Scientist: The target is a ubiquinone biosynthesis O-methyltransferase from the Terrabacteria group, possibly one domain of it: MNLNELYERFEEDKRLNTNKANSIEFLTSISYIDKFLKKGMKILDIGAGTGAYSIYYASKGYDVTAVEPVEKNLEVIKAKALDKNLKINIQQGNALDLSHLPAESFDVVLCFGPLYHVDTDEKKLKCIEETKRVCKKNGKIFYAYLSNDMVFITESILYNKEYLGGPHYDHNTFKLADMPFCFMTVSHMEHLMELSKLKEVKHFAADGLSELLSEKINTFNEEQFKEWFRFHLYTCEKKELLGYSNHIVFIAEKQN

The starting design is a 64-residue minibinder: MGQVSEDEAVARLVEEVAGIDDEEEFNNRVAELVGVHFDPDLVFLQYKKVRHRGQKLRKELRAQ

Predicted structure:
């Protein structure tokens, strides 16, 4: 999708009850997912939530399967699909057990959320192995995770300065306490991908500085926001900046 | 749709959790509530906002 097409999608996404700063993650993620999609491909959306990605790609004509553990969220996906006359294969389930899905069935697998809700590397690796199994050979798997380092910054700066020196991180390592959300560094994610024998295709900052700068970003007019977003896209793959994003996405390719 | 709708939802959730004294229970309840009320891209951001406001309200109630 070129930049103009991306801005047209931004106008549609205003209906999602969001603001400019909050839209950057979704707009960035779809710009990357779209690069790997061809007509007729099958998409698996794991941890689909209320269906933002599932609805978007079903509306573009893709064969979408959505897996979500929370029944109330499944009801929302069903309601959105009915309202838009969309067919989506909707299933209750979680990322640790996809055994009801056949192996090598999906061209693109979206794993947005599950890694922030499992608190051990063993559980993370189990999630990763399940996504590998259901992905076709040479298919693409998108893993979102929360940046330990950016979260330290946003907690301290935006919410509570008492976080600095407090009990919510290891003072020798700066590792943040897990649960109910779990955090990873860039190098931690790269290590798990290496252990899982997954090839890196891209590694990008989904939202960058958007939360930290949200008050200013939300004052931009449409032309200013387009230029800001263009700058975000210019920076989002820079390795030296990856850790300064709340959400980071690793795009993996399944090998033989 | 807009900022007012999101802020109103946050305010309702803050009131629901402010009575929970146990910190682990409080954090888990906030995470549960935001996971039901917000789109998945916003869940972590709204968790932080509701938790922060809830902690502030809980502190004010205890001071009374």
């Amino acid at each position: 999708m070129n930049l103009n097409e991306l801005y047209e999608r931004f106008e549609e996404d205003k209906r999602l009850n969001t603001n400019k700063a909050n839209s950057i993650e979704f707009l960035t993620s779809i710009s990357y997912i779209d690069k790997f999609l061809k007509k007729g491909m099958k998409i698996l959306d794991i941890g689909a939530g209320t269906g933002a990605y599932s609805i978007y790609y079903a509306s573009k004509g893709y064969d979408v399967t959505a897996v979500e553990p929370v029944e109330k969220n499944l009801e929302v996906i069903k309601a959105k699909a009915l309202d838009k006359n969309l067919k989506i294969n909707i299933q209750q389930g979680n990322a640790l057990d996809l055994s009801h899905l056949p192996a090598e069935s999906f061209d693109v697998v979206l794993c947005f959320g599950p890694l922030y809700h499992v608190d051990t590397d063993e559980k993370k690796l189990k999630c990763i192995e399940e996504t590998k199994r259901v992905c076709k050979k040479n298919g693409k798997i998108f893993y979102a995770y929360l940046s330990n380092d950016m979260v330290f910054i946003t907690e301290s700066i935006l919410y509570n300065k008492e976080y600095l020196g407090g009990p919510h991180y290891d003072h020798n390592t700066f590792k943040l306490a897990d649960m109910p959300f779990c955090f990873m560094t860039v190098s931690h994610m790269e290590h798990l991908m290496e252990l899982s024998k997954l090839k890196e295709v891209k590694h990008f900052a989904a939202d960058g500085l958007s939360e930290l700068l949200s008050e200013k970003i939300n004052t931009f007019n449409e032309e200013q926001f387009k230029e800001w977003f263009r700058f975000h896209l210019y920076t989002c793959e820079k390795k030296e900046l990856l850790g300064y994003s709340n959400h980071i996405v690793f795009i993996a390719e399944k090998q033989n | 749709m807009g900022q007012v709708s999101e802020d109103e939802a946050v305010a309702r959730l803050v009131e629901e959790v402010a009575g929970i004294d146990d910190e682990e229970e409080f954090n888990n309840r906030v995470a549960e509530l935001v996971g039901v009320h917000f789109d998945p891209d916003l869940v972590f951001l709204q968790y932080k906002k509701v938790r922060h406001r809830g902690q502030k309200l809980r502190k004010e109630l205890r001071a009374q």

How does it sit?

Colleague: These structures and outcomes all come from computer prediction, with no binding measured. The binder's third helix supplies most of the interface. Its Val43, Phe44 and Tyr47 gather around target Phe181, while its Lys48 and Arg51 form salt bridges with target Glu211 and Glu155, respectively. The second helix touches target Pro180, and binder Asp39, in the connecting loop, pairs with target Lys80.

Scientist: With proline in place of binder Leu45, does the candidate retain less affinity than the starting design?

Colleague: Yes, it is predicted to retain less. The leucine, in the third helix, rests against target Glu211, and with proline no reliable pose emerges. Proline has less reach and lacks a backbone amide hydrogen, so it may disturb both contact and helix. The start remains the working design.

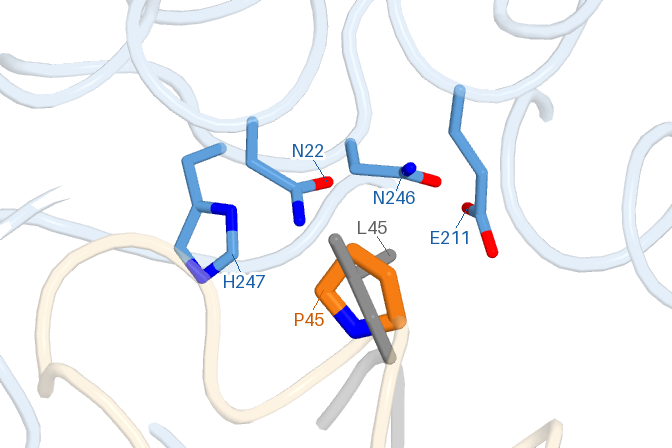
Proline in place of binder Leu45 near target Glu211 and Asn246, with the old side chain gray, the new one orange and target residues blue. These views use one predicted model apiece and draw its polar contacts as dashes; the discussion ignores those that don't recur across predictions.

Scientist: What is the effect of lysine in place of that same Leu45?

Colleague: Negative, in the prediction. Lysine might seem a natural partner for target Glu211, yet the binder's placement becomes uncertain. Both replacements suggest that leucine's nonpolar bulk and helical preference suit this spot, and it stays.

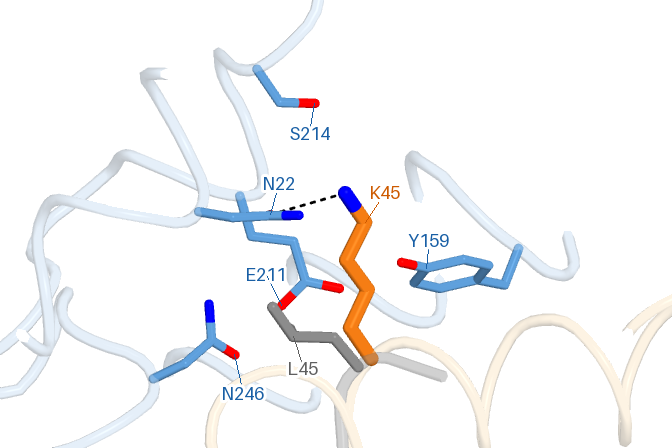
Lysine in place of binder Leu45, with target Tyr159, Glu211 and Ser214.

Scientist: Take glycine in place of binder Pro40 and isoleucine in place of Lys48. Does that match, exceed or fall short of the working design?

Colleague: Its predicted binding falls far short. The proline only grazes target Ala48, Gly49 and Thr50, but the lysine hydrogen-bonds to target Thr154 and lies against Glu155 and Tyr159, besides bridging to Glu211. Isoleucine cannot make those polar bonds, and glycine may loosen the start of the third helix. Either could explain the lack of a convincing pose, and neither is kept.

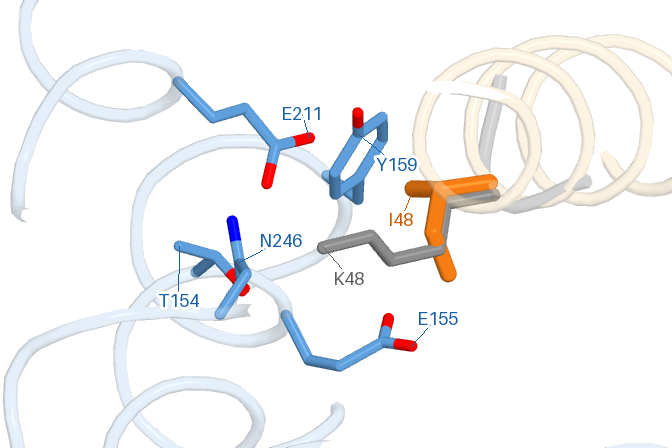
Isoleucine in place of binder Lys48, laid onto the earlier pose beside target Thr154, Glu155 and Glu211.

Scientist: Is the target bound less tightly with asparagine in place of binder Asp39?

Colleague: No, more tightly, as modelled. This loop residue trades its hydrogen bond to target Thr50 and salt bridge to Lys80 for contact with Ala52, and binder Gly35 loses a backbone bond to target Asn73. However, binder Ala31 now reaches target Phe181, and binder Leu45 and Lys48 engage target Asn246. The benefit may come from these adjustments elsewhere. Asn39 joins the working design.

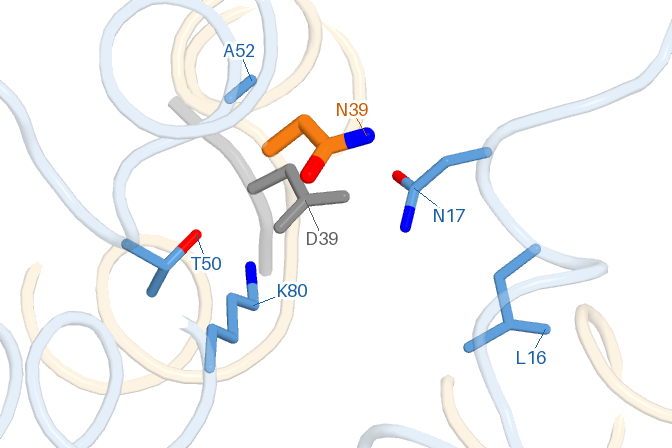
Asparagine in place of binder Asp39, with target Thr50, Ala52 and Lys80.

Scientist: Is glutamate in place of binder Asn27 bad news for binding?

Colleague: Yes, very bad news in the prediction. The asparagine, in the second helix, leans on target Pro180, and the candidate has no dependable placement. A longer, charged side chain may be awkward in this setting, though that one contact hardly explains so large a loss. Asn27 stays.

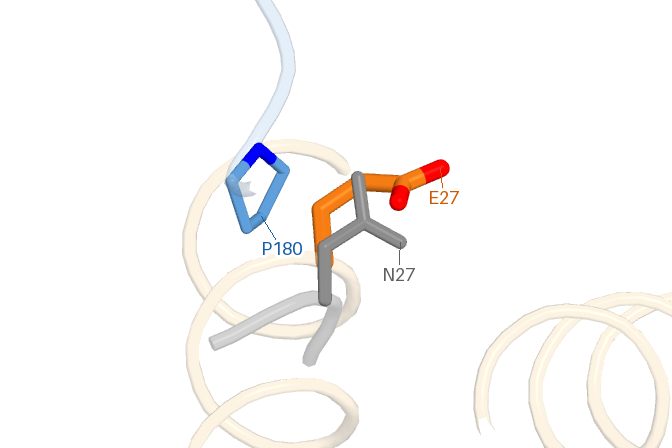
Glutamate in place of binder Asn27, beside target Pro180.

Scientist: Does the candidate with glutamate in place of binder His37 retain less affinity?

Colleague: Yes, far less is predicted. Neither residue at this second-helix position keeps a consistent hold on the target. Yet binder Asn39, Phe44 and Leu45 lose touch with target Ala52, His247 and Asn246, respectively. The effect appears indirect, and the histidine is retained.

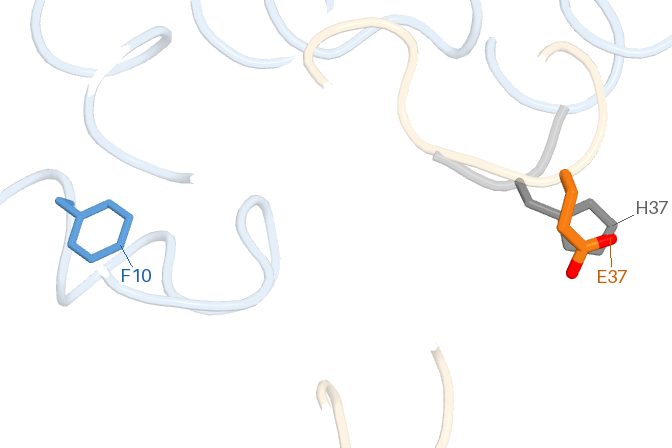
Glutamate in place of binder His37, with target Phe10.

Scientist: What does glutamine in place of binder Lys48 do to binding?

Colleague: The computed effect is strongly negative. In the working design the lysine hydrogen-bonds to target Thr154 and Asn246 and pairs with Glu211. Glutamine can form hydrogen bonds too, but it is shorter and neutral, and no clear binding arrangement survives. This single mutation suggests that charge, reach or both matter, so the lysine remains.

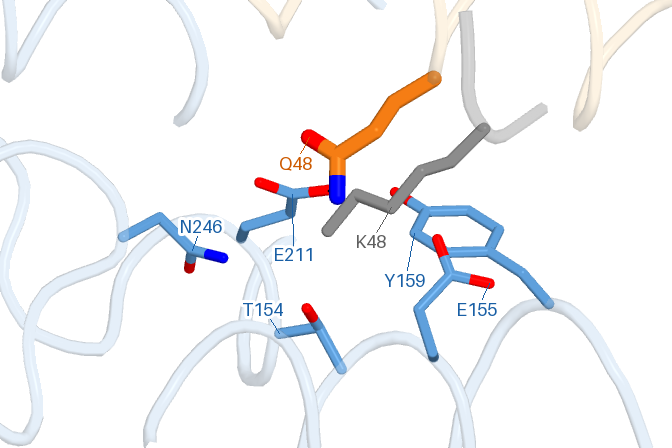
Glutamine in place of binder Lys48, with target Thr154, Glu211 and Asn246.

Scientist: With arginine in place of binder Glu6 and proline in place of Leu42, does binding hold, rise or fall short?

Colleague: It is expected to fall far short. The glutamate, in the first helix, only brushes target Asn19 and Asn22, while the leucine sits against that same Asn22. The candidate cannot be placed with confidence. Proline may distort the third helix, but the charge reversal could also contribute. Both are dropped.

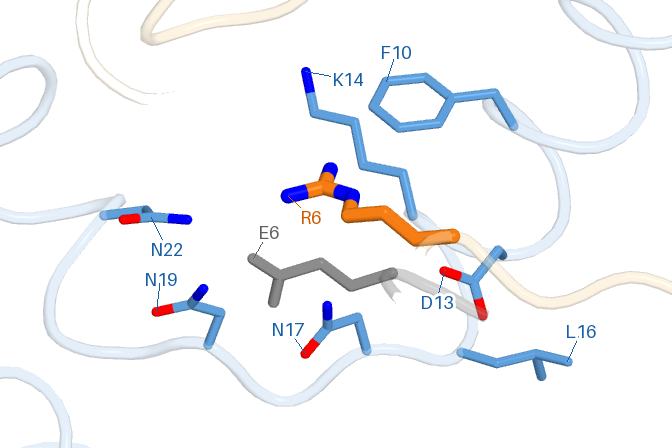
Arginine in place of binder Glu6, with target Asn17, Asn19 and Asn22.

Scientist: Does proline in place of binder Asp41 loosen the hold on the target?

Colleague: No, the predicted hold is tighter. The aspartate lies against target Tyr53 and close to the like charge of Glu25. Proline removes that charge and meets the rings of target Phe26 and Tyr53. Binder Asn39 gains a hydrogen bond to target Lys80, although binder Ala31 and Leu45 let go of target Phe181 and Asn246. Less repulsion and better nonpolar packing probably help, and a helix's first turn accommodates proline well. Pro41 is carried forward.

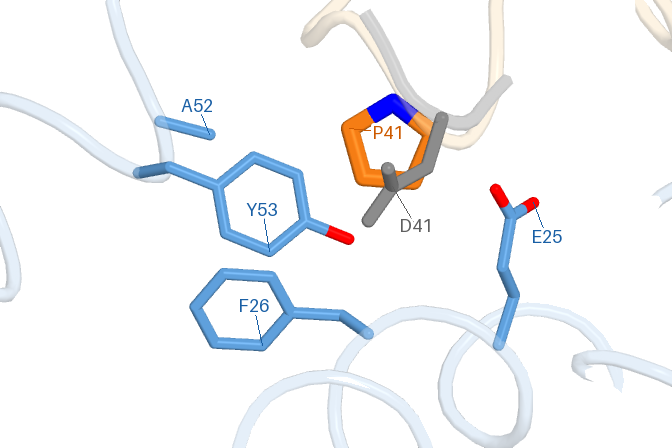
Proline in place of binder Asp41, with target Glu25, Phe26 and Tyr53.

Scientist: Is it bad news to put isoleucine in place of binder Val43, leucine in place of Lys49 and alanine in place of Arg51?

Colleague: Yes, modelled binding is much weaker. Along the third helix, the valine touches target Phe181, the lysine skims Tyr159 and the arginine pairs with Glu155. The candidate has no trustworthy pose. Alanine cannot keep the salt bridge, a plausible cost, but the three effects cannot be separated. None is adopted.

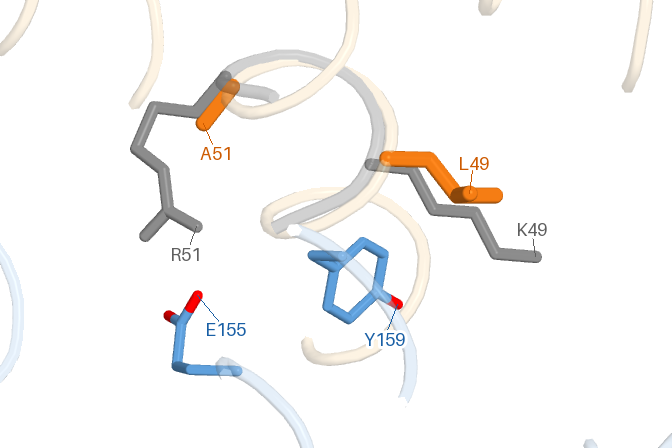
Alanine in place of binder Arg51 and leucine in place of Lys49, laid onto the earlier pose near target Glu155 and Tyr159.

Scientist: Is less affinity retained with phenylalanine in place of binder Leu45, asparagine in place of Lys48 and alanine in place of Lys49?

Colleague: Yes, much less, by prediction, and the docking is unresolved. Asparagine cannot form the salt bridge to target Glu211, phenylalanine may crowd the same area, and alanine shortens a side chain that hardly reaches target Tyr159. The loss fits the other changes at binder Lys48 without proving that mutation responsible. The working design is unchanged.

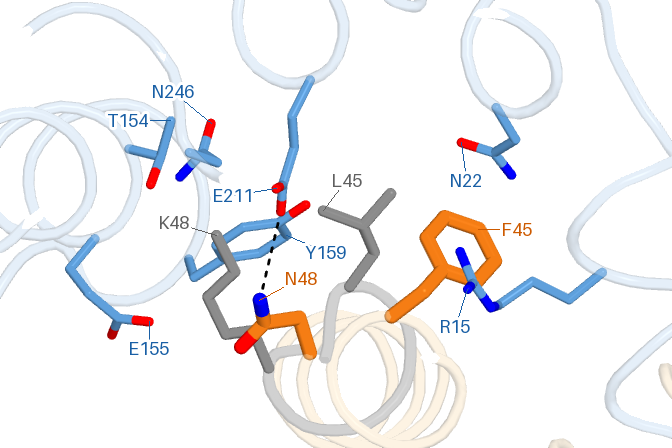
Asparagine in place of binder Lys48 and phenylalanine in place of Leu45, with target Thr154, Tyr159 and Glu211.

Scientist: How does serine in place of binder Gly35, with histidine in place of Arg51, compare with the working design?

Colleague: It falls far short in computed binding, with no well-defined pose. The glycine, late in the second helix, lightly meets target Thr50 and Asn73, where a side chain might intrude. Histidine is shorter than arginine and mostly neutral, so it probably pairs poorly with target Glu155. Either could matter, and both are set aside.

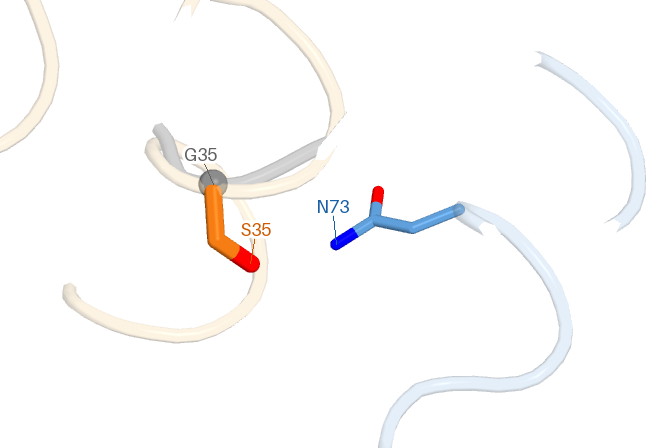
Serine in place of binder Gly35, beside target Asn73.

Scientist: Does valine in place of binder Glu6, with glutamate in place of Lys48, match, exceed or trail the working design?

Colleague: It trails by a wide margin in predicted affinity. Binder Glu6 by now touches target Thr18 and hydrogen-bonds to Asn19, a bond valine's side chain cannot make. The other mutation would put negative charge near target Glu155 and Glu211. Repulsion is a reasonable suspect, but the mutations come together and the pose is uncertain. Neither goes forward.

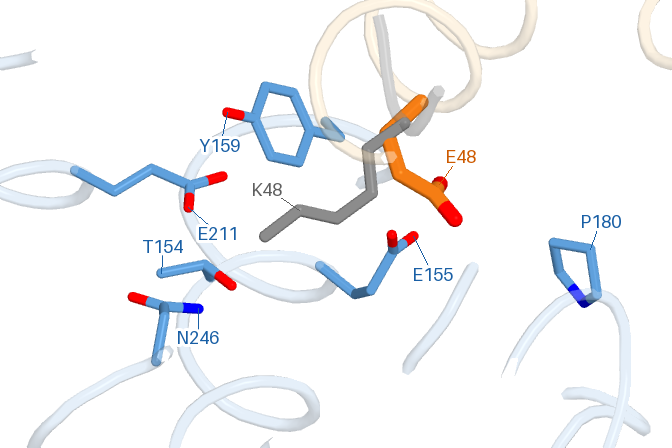
Glutamate in place of binder Lys48, with target Thr154, Glu155 and Glu211.

Scientist: Now that the binder carries Pro41, is the target held less tightly with glutamate in place of binder Asn27?

Colleague: Yes, far less tightly, as modelled. The residue loses contact with target Pro180 and the binder shifts. Its His52 gains a hydrogen bond to target Glu155, but its Glu6 and Phe38 lose theirs to target Asn19 and Thr50, and its Pro40 leaves target Ala52. Those losses apparently outweigh the gain, so the mutation is left out.

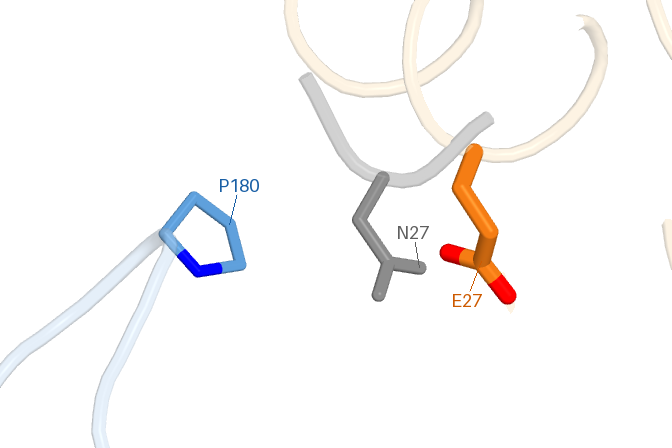
Glutamate in place of binder Asn27, with target Pro180.

Scientist: Does leucine in place of binder Pro40 spell trouble?

Colleague: Yes, serious trouble for predicted binding. The proline now nestles against target Gly49 and Ala52, and with leucine no credible pose appears. A compact, rigid ring probably suits this close approach and helps start the third helix. Pro40 stays.

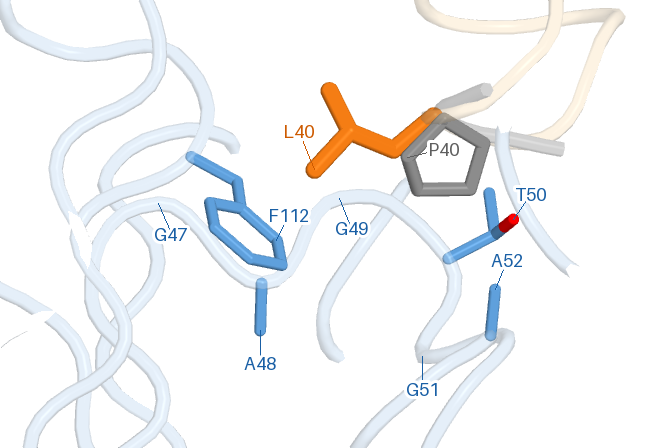
Leucine in place of binder Pro40, with target Gly49, Thr50 and Ala52.

Scientist: With lysine in place of binder Glu24 and aspartate in place of Asn39, does the candidate retain less affinity?

Colleague: No, it is predicted to hold more. The asparagine hydrogen-bonds to target Lys80 and the Leu16 backbone. Aspartate instead restores the salt bridge to target Lys80 and the bond to Thr50, still touching Ala52, while binder Pro41 gains contact with target Glu25. Binder position 24, in the second helix, makes no lasting contact either way. Aspartate may fare better now that binder Asp41 is gone, or the new lysine may help the overall charge balance. Both enter the working design.

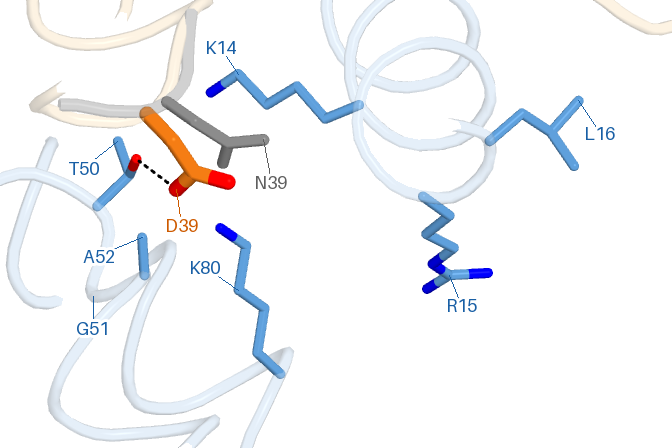
Aspartate in place of binder Asn39, with target Leu16, Thr50, Ala52 and Lys80.

Scientist: What is the effect of glutamate in place of binder Asn27, phenylalanine in place of Asn28 and lysine in place of Arg29?

Colleague: Positive for computed binding. Where binder Asn28 scarcely reaches target Pro180, phenylalanine covers both Met179 and Pro180. Binder Glu27 also touches target Pro180, and binder position 29 still has no stable contact. Binder Lys24 gains a hydrogen bond to the target's Met179 backbone, while binder Pro41 leaves target Glu25. The new nonpolar packing may steady the second helix enough to accommodate a glutamate that is harmful alone, but no candidate isolates the phenylalanine. All three are kept.

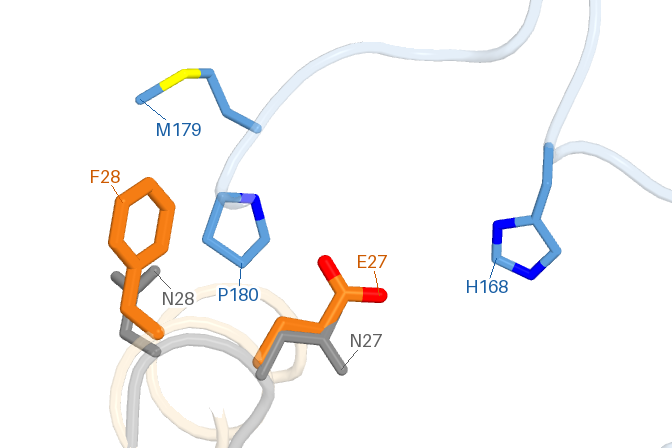
Glutamate in place of binder Asn27 and phenylalanine in place of Asn28, with target His168, Met179 and Pro180.

Scientist: Which design is best overall?

Colleague: This one, predicted to bind far better than the start: MGQVSEDEAVARLVEEVAGIDDEKEFEFKVAELVGVHFDPPLVFLQYKKVRHRGQKLRKELRAQ

It carries Lys24, Glu27, Phe28, Lys29 and Pro41, with position 39 back at its original aspartate.

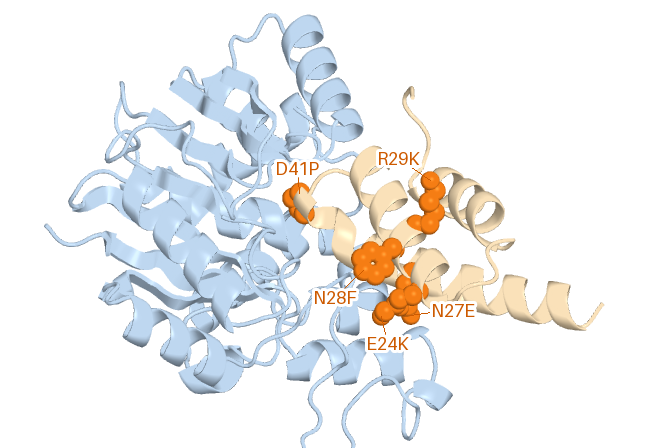
The final complex, with the target pale blue, the binder pale orange and side chains that differ from the start as orange spheres.

Scientist: What does this target want from a binder?

Colleague: The predictions favor nonpolar packing flanked by matched charges. Binder Phe44 sits among target Leu146, Val151, Phe181, Phe183 and His247, while binder Phe28, Ala31, Val43 and Tyr47 cover the target stretch from Met179 to Phe181. Long, positive side chains at binder positions 48 and 51 meet target Glu211 and Glu155, with leucine preferred at binder position 45. Prolines suit binder positions 40 and 41, and position 39 takes aspartate or asparagine near target Lys80, depending on context.

They disfavor an acid facing target Glu25 and, on the binder, replacing Lys48, proline or lysine at 45, leucine at 40 and glutamate at 37. Glutamate at binder position 27 is best avoided as a lone mutation, since it appears in a favored design only with changed neighbors on the second helix.